Interviewer: The target is YlbF, a cell fate regulator from Halanaerobium: MATVMEYAEDLAEAIVDSQEFQDLREKEEKMVEDEDAKTMLDELNAKYQQAQMMQQNGQQMSDEQKQELQVMEQKMKQNDKIAEFYEAQNHFNQLMNSVNQVITQKLQGQEEDAE

The starting antibody Fv, with heavy (HC) and light (LC) chains each numbered sequentially, is: VH: QVQLVQSGAEVKKPGSSVKVSCKASGGFEFPLEVGWVRQAPGQGLEWVGSVELFFDTPNYARKFQGRVTITADKSSNIAYMELTSLRFEDTAVYYCARYRDPFFRSLLPGPPERLEVWGQGTTVTVSS VL: QSALTQPPSASGSPGQSVTISCTGTYNDIGLAYSISWYQQHAGKVPKLMIFENSKRPSGVPDRFSGSKSGNTASLTVSGLQAEDEADYYCSSEDNGSGTRVFGGGTKLTVL

Predicted complex (target, then binder):
């Protein structure tokens, strides 16, 4: 009969072996290795950091700067590897939420029975 | 400084709909999420739902699923929450809030920064 | 149906410390979830005091501190002042989906 920690190790192994986790790792790896995606993320991050510094200094982005950012974001949305990573992340989060709900529902059932 | 300005108070009859707007003075330039939280008189805060602005993916609290639609228009910098089939218990102050999109925190590394801003609230009264 | 449990009230005298707890009904308020704390004075908009479990936004005094351990988050207000009298809400956010829940709130009274 397995202990709680032995079942937890089995659950962790099942999560790591899941299609959702494997897909997430695969899509993240493909995204990070894609030079276009990497370049767009680096450039967008630099623009966000610049905008944050401007906001802290009471400055606002110009219409030209806002338009440039929108163009960069549209290009990023069109990158298949970024979109596939986002979808994989959502699927993995749904799996993890489902796991948490199973545990929570079991604990709530014990509270009602303890009367 | 960024501000969220919401539309004015509404008085509605049961069974009707309300659409509250939320305009961001600094715009929606970051990978952001716009959420809606309500507070009935004398009660606590209750999350209604949100929309993340990169892929325009909505997320609704189960209680409101089927009655709420949350959208945002980045070109006008206005977000909307529409609640249909209004009931007396929907009487509340409805707040919009802008958050940093937690999904993209790892994709856009850098110092954590706080982008959360709340609107002033919109009172919706459901009365016959 | 709050998933987060807070005491309905708390109190302290000026200069003392008060800790407000926030306990999740889920098995793990851990790695997948981020805790925020909000202050709301009567008739006012909620104000973010703590985000990402323990971080303070610019402009929030360092006498406000947050922590998370196991299934419980805590907000500690040290050097209590009269203006700290307000309602305090914890909030849990799923870091992936952005789904949020709020605690029922704690009315802090400054004696």
């Amino acid at each position: 009969m397995a202990t709680v920690m032995e079942y937890a190790e089995d659950l962790a192994e099942a999560i790591v072996d899941s299609q959702e986790f494997q897909d997430l790792r695969e899509k993240e790896e493909k995204m990070v290795e894609d030079e276009d995606a990497k370049t767009m993320l680096d450039e967008l991050n630099a623009k966000y950091q610049q905008a944050q510094m401007m906001q802290q200094n009471g400055q606002q982005m110009s219409d030209e700067q806002k338009q440039e950012l929108q163009v960069m974001e549209q290009k990023m949305k069109q990158n298949d590897k970024i979109a596939e990573f986002y979808e994989a992340q959502n699927h993995f989060n749904q799996l993890m939420n489902s796991v948490n709900q199973v545990i929570t529902q079991k604990l709530q059932g014990q509270e009602e029975d303890a009367e | 400084q960024v501000q969220l300005v919401q539309s004015g108070a509404e008085v509605k009859k049961p069974g009707s709909s309300v659409k509250v707007s939320c305009k961001a003075s600094g715009g929606f330039e970051f990978p952001l999420e716009v959420g809606w939280v309500r507070q009935a008189p004398g009660q606590g805060l209750e999350w209604v739902g949100s929309v993340e602005l990169f892929f325009d993916t909505p997320n609704y609290a189960r209680k409101f699923q089927g009655r709420v639609t949350i959208t945002a228009d980045k070109s006008s910098n206005i977000a909307y929450m529409e609640l249909t089939s209004l009931r007396f218990e929907d009487t509340a102050v409805y707040y919009c809030a802008r958050y940093r999109d937690p999904f993209f925190r790892s994709l856009l590394p850098g110092p954590p920064e706080r982008l959360e801003v709340w609107g002033q609230g919109t009172t919706v009264t459901v009365s016959s | 149906q709050s998933a987060l449990t807070q005491p309905p009230s708390a109190s302290g005298s000026p200069g003392q410390s008060v800790t407000i707890s926030c306990t999740g009904t889920y098995n793990d308020i851990g790695l997948a979830y981020s805790i925020s704390w909000y202050q709301q004075h009567a008739g006012k908009v909620p104000k973010l005091m703590i985000f990402e479990n323990s971080k303070r936004p610019s402009g929030v005094p360092d006498r406000f501190s947050g922590s998370k351990s196991g299934n419980t988050a805590s907000l500690t207000v040290s050097g209590l002042q009269a203006e700290d009298e307000a309602d305090y809400y914890c909030s849990s956010e799923d870091n992936g989906s952005g789904t949020r829940v709020f605690g029922g709130g704690t009315k802090l009274t400054v004696l």

Designer: All structures and binding outcomes here come from computational prediction rather than measurement.

Interviewer: The first variant has HC F to N at position 30 and E to K at 113. F30 rests against target Y48 and A51; E113 has no stable contact. Does binding weaken?

Designer: Yes, it is predicted to weaken, and no reliable pose emerges. Losing the aromatic ring may cost packing, though the charge reversal could also matter.

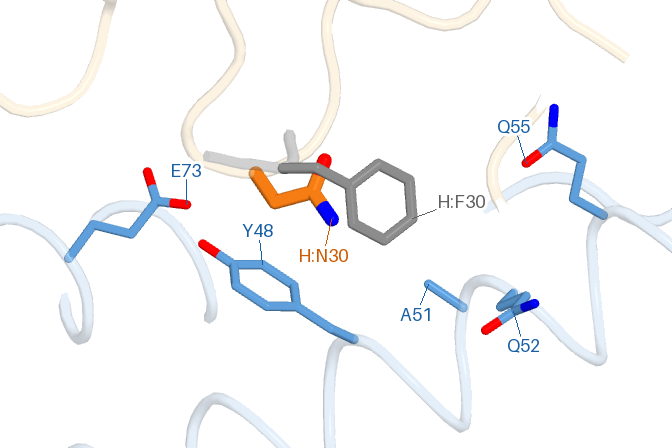
HC F to N at position 30, overlaid on the earlier pose near target Y48 and A51, with the old side chain gray, the new orange and target residues blue. Throughout, dashed lines are the polar contacts of just the one model drawn; some don't hold up in repeat predictions, and the text doesn't count them.

Interviewer: What's the verdict on HC P to M at position 31, Y to F at 99, and E to D at 113 and 116? Only P31 has a steady contact, target Y48.

Designer: Unfavorable: weaker predicted binding, with an uncertain pose. Proline's rigidity may help shape its loop.

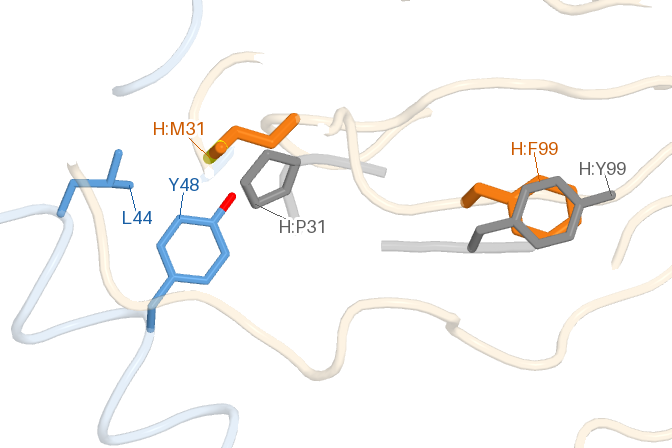
HC P to M at position 31 and Y to F at 99, with target L44 and Y48.

Interviewer: Is LC G to K at position 98, where glycine makes no lasting contact, better or worse?

Designer: Better, by prediction, so it becomes the current lead. Lysine hydrogen-bonds to target Y86 and N90, apparently reaching polar partners that glycine cannot.

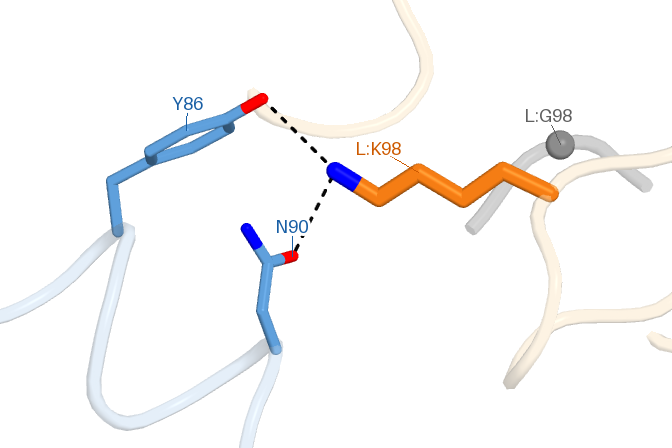
LC G to K at position 98, with target Y86 and N90.

Interviewer: LC G96 grazes target N93, Q94 and N97. Can G to F at position 96 out-bind the current lead?

Designer: No, it is predicted to fall far short and cannot be placed reliably. The ring may be hard to accommodate in this setting.

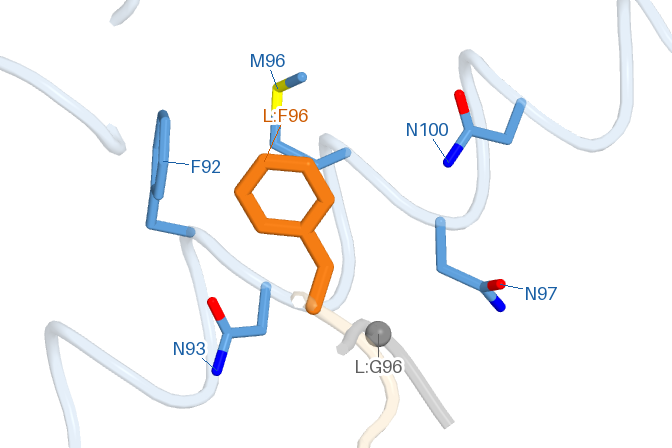
LC G to F at position 96, with target N93, M96 and N97.

Interviewer: Take HC G to E at position 26, L to S at 53, F to M at 103 and P to L at 109. G26 skims target K66, L53 skims E73, F103 lies against F85, Y86 and Q89, and P109 against N45. Is this weaker?

Designer: Yes, much weaker in the prediction, with no dependable pose. Removing F103's ring from an aromatic patch is one plausible cause.

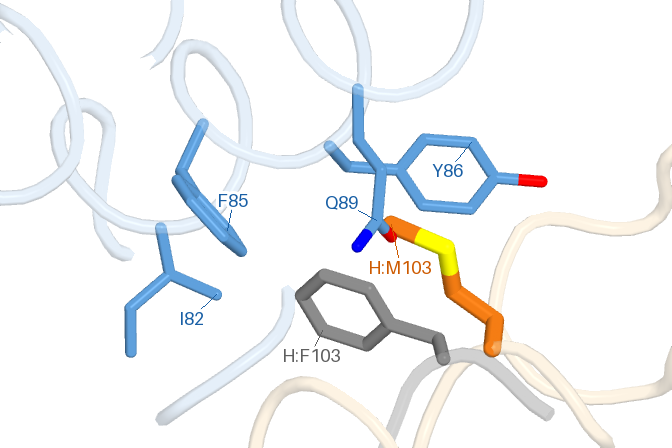
HC F to M at position 103, with target F85, Y86 and Q89.

Interviewer: How about HC G to N at position 26, F to S at 54 and L to Y at 107, plus LC L to N at 31? In that order, the old residues graze target K66, cover E73, M76 and K77, meet F85, and meet N100.

Designer: Strongly unfavorable for predicted binding, and the pose is unresolved. Trading greasy side chains for more polar ones probably undermines packing.

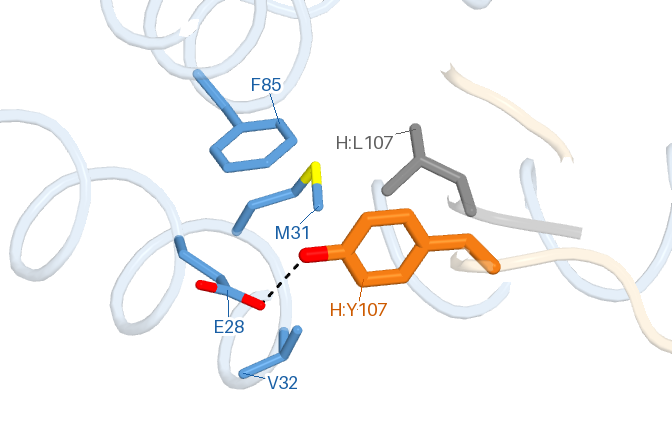
HC L to Y at position 107, with target M31 and F85.

Interviewer: HC S106 brushes target Q89. Does S to L at position 106 make a better or worse binder?

Designer: A worse one, as modelled, without a trustworthy pose. This spot may prefer something small or polar.

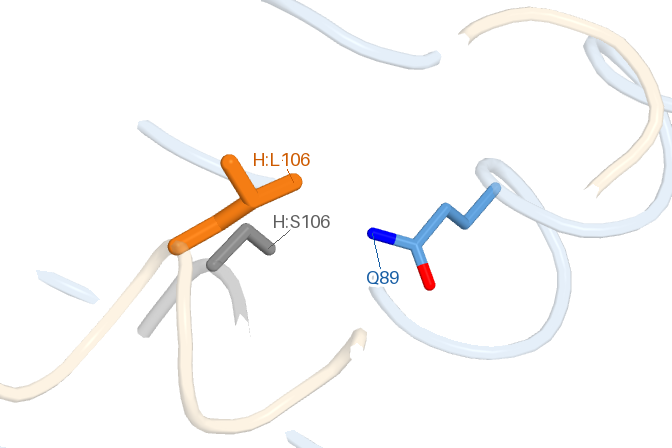
HC S to L at position 106, with target Q89.

Interviewer: Now HC P to L at position 111, P to D at 112 and L to N at 115, with LC G to F at 96. P111 and L115 contact target Y48, P112 has no steady partner, and G96 grazes N93, Q94 and N97. Can this beat the current lead?

Designer: Yes, by a large predicted margin, and all are carried forward. HC L111 keeps target Y48, D112 stays free, N115 brushes Q55, and G110's backbone bonds to N45. LC F96 settles against target N93, M96 and N97, while LC K98 loses its bond to Y86. Since F96 alone did badly, the HC mutations may reshape their loop so that the ring fits.

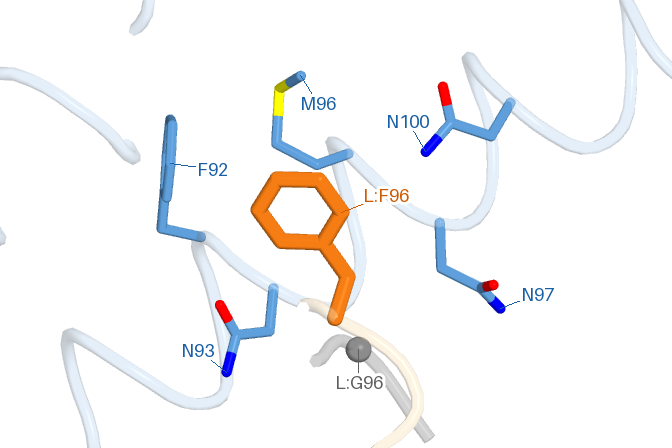
LC G to F at position 96, with target N93, M96 and N97.

Interviewer: Consider HC P to L at position 31, F to I at 103 and G to R at 110, with LC F to Y at 96. P31 meets target Y48; F103 spans I82, F85, Y86 and Q89; G110 bonds to N45; F96 covers N93, M96 and N97. Does binding suffer?

Designer: Yes, predicted binding drops sharply. HC L31 leaves target Y48, I103 loses I82 and F85, and LC K98 loses N90. HC R110 adds target Q49 and LC Y96 adds F92, but these seemingly cannot offset the lost packing.

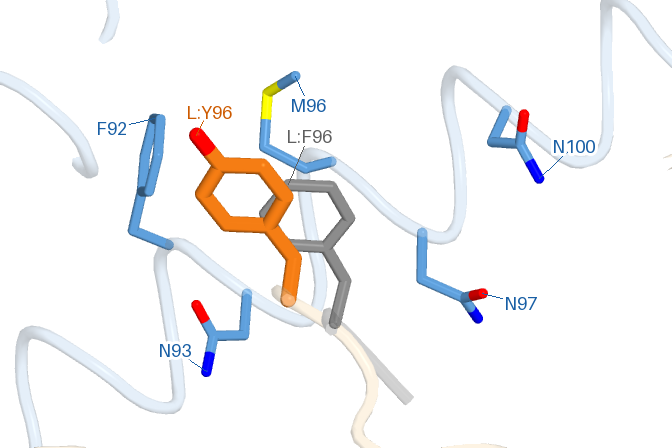
LC F to Y at position 96, with target F92, N93 and M96.

Interviewer: What's the verdict on HC Y to F at position 99 and L to V at 108? Y99 has no steady contact; L108 touches target L41, L44, N45 and Y48.

Designer: Favorable: stronger predicted binding, making this the current lead. F99 still has no partner, and V108 keeps only target L44 and N45. However, HC P31 gains target L44, F30's backbone bonds to Y48, and Q1's to Q60. The smaller valine may let neighbors settle closer, though neither mutation is isolated.

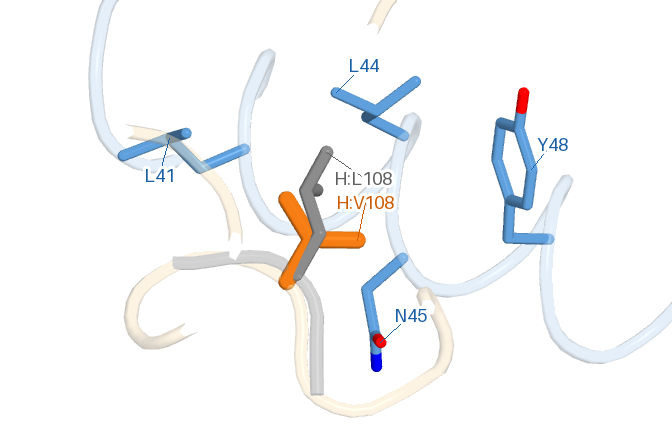
HC L to V at position 108, with target L41, L44, N45 and Y48.

Interviewer: HC P31 now contacts target L44 and Y48, and LC N95 skims N93. Is HC P to V at position 31 with LC N to S at 95 better or worse?

Designer: Neither; predicted binding stays comparable, so the current lead stands. Both keep their contacts, valine presumably being compact enough to replace proline.

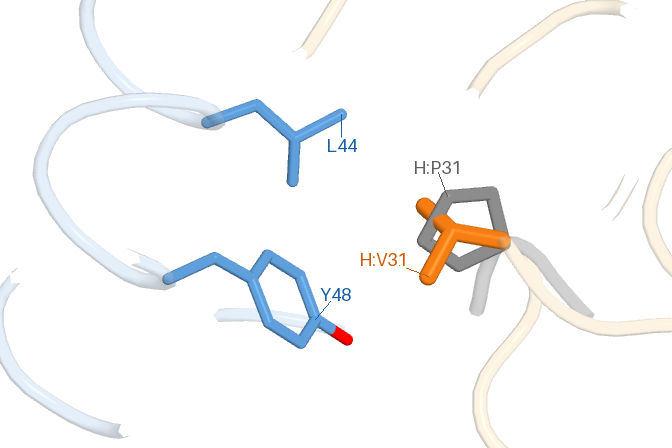
HC P to V at position 31, with target L44 and Y48.

Interviewer: Try HC F to H at position 30, L to V at 107 and N to E at 115, with LC F to S at 96. F30 lies against target L44, E73 and M76; L107 against M31, L41 and F85; F96 against M96 and N97; N115 grazes Y48. Can it out-bind the current lead?

Designer: No, the prediction puts it far behind. The pose shifts: HC H30 only skims target E73, V107 loses M31, E115 has no stable partner, and LC S96 swaps packing for a backbone bond to N93. Reduced hydrophobic contact is the likely cost.

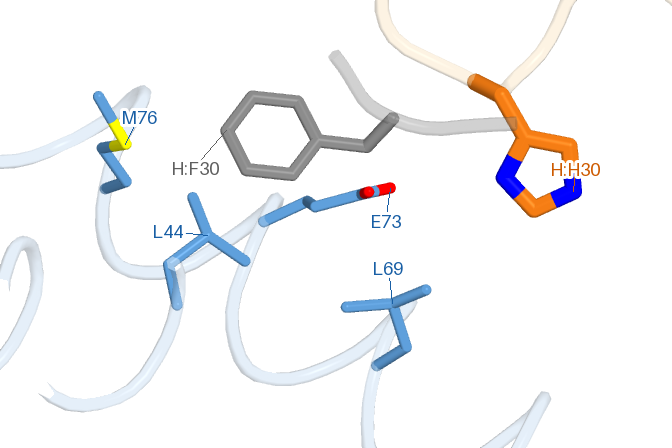
HC F to H at position 30, with target L44, E73 and M76.

Interviewer: Do HC P to I at position 31 and F to I at 104 weaken binding? P31 touches target L44 and Y48; F104 touches L41, L44 and M76.

Designer: Yes, weaker binding is expected. I31 retains only target Y48, and I104 only L44. Isoleucine probably cannot span this patch as F104's ring does.

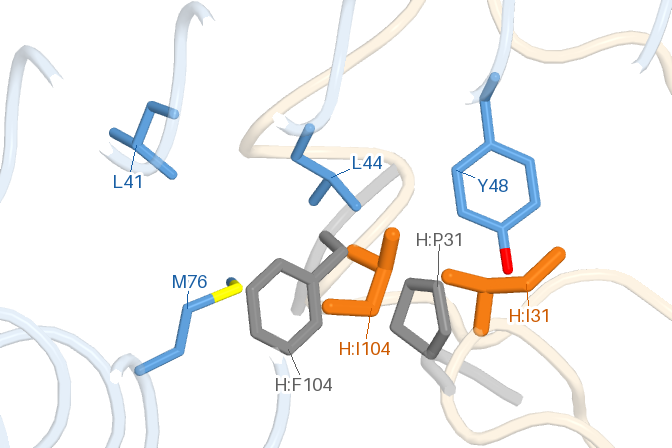
HC F to I at position 104 and P to I at 31, with target L41, L44, Y48 and M76.

Interviewer: And HC F to K at position 30 with LC I to T at 29? F30 covers target L44, E73 and M76, while I29 contacts N100, including through a backbone bond.

Designer: Very unfavorable for computed binding. K30 lies against target Y48 instead, and T29 moves to I103. Despite nearby target E73, a charge seems a poor substitute for the ring.

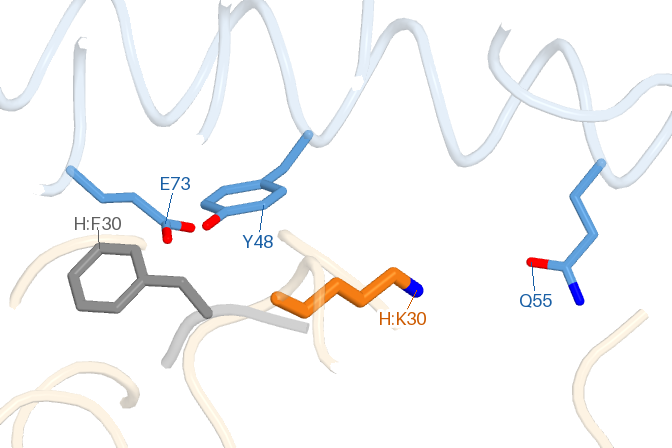
HC F to K at position 30, with the old binder overlaid on the new pose near target Y48, Q55 and E73.

Interviewer: Is HC L to N at position 107 with LC N to D at 95 better or worse? L107 sits against target M31, L41 and F85; N95 brushes N93.

Designer: Far worse, as predicted. D95 still brushes target N93, but N107 merely grazes F85 and Q89. A polar amide likely suits this greasy patch poorly.

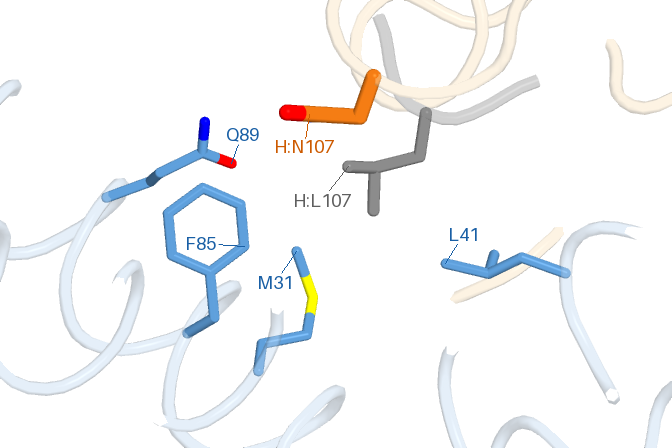
HC L to N at position 107, with target M31, L41, F85 and Q89.

Interviewer: Can HC F to W at position 30 with P to I at 109 beat the current lead? F30 contacts target L44, E73 and M76 and bonds to Y48 through its backbone; P109 rests on N45.

Designer: No, it falls short in the prediction. W30 adds target L69 and M72, and I109's backbone bonds to N45, but positions 30 and 31 both lose Y48. The larger ring may displace its neighbors.

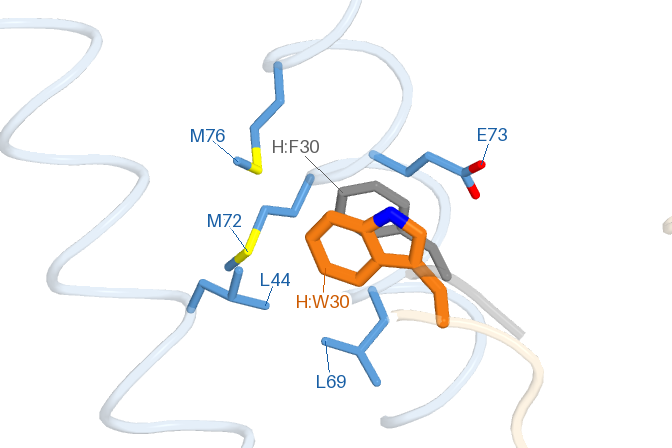
HC F to W at position 30, with target L44, L69, M72 and M76.

Interviewer: Which design comes out best?

Designer: The one with HC F99, V108, L111, D112 and N115, plus LC F96 and K98. It has a confident modelled interface and is predicted to bind far better than the start: VH: QVQLVQSGAEVKKPGSSVKVSCKASGGFEFPLEVGWVRQAPGQGLEWVGSVELFFDTPNYARKFQGRVTITADKSSNIAYMELTSLRFEDTAVYYCARFRDPFFRSLVPGLDERNEVWGQGTTVTVSS VL: QSALTQPPSASGSPGQSVTISCTGTYNDIGLAYSISWYQQHAGKVPKLMIFENSKRPSGVPDRFSGSKSGNTASLTVSGLQAEDEADYYCSSEDNFSKTRVFGGGTKLTVL

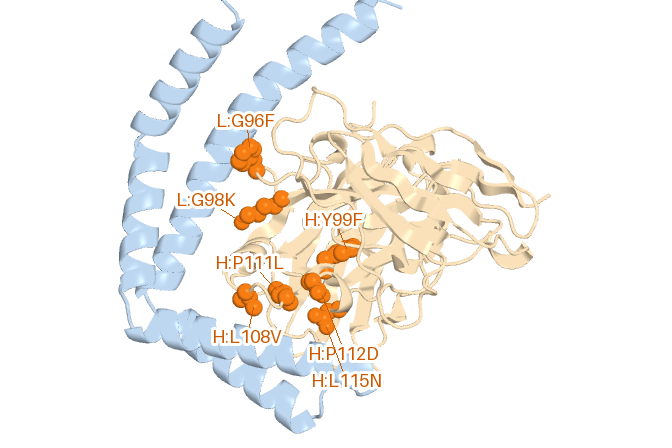
The final complex, target pale blue and binder pale orange, with side chains that differ from the start as orange spheres.

Interviewer: What does this target want from a binder?

Designer: The predictions favor hydrophobic side chains fitted against its helices. Phenylalanines at HC 30 and 104 cover the target's L44 and M76, and those at HC 54 and 103 cover the I82 and Y86 region. HC 107 suits leucine against target M31, L41 and F85, while HC 31 suits compact proline or valine, and HC 108 valine.

Polar contacts complete the interface: HC E52 and T57 bond to target Y86, HC G110's backbone to N45, and LC K98 to N90. Phenylalanine at LC 96 is favored only alongside the altered HC loop.

The predictions disfavor leucine at HC 106, longer side chains at HC 31, and replacing the phenylalanines or HC L107, especially with polar residues. Most of that evidence comes from combined mutations, so individual blame remains uncertain.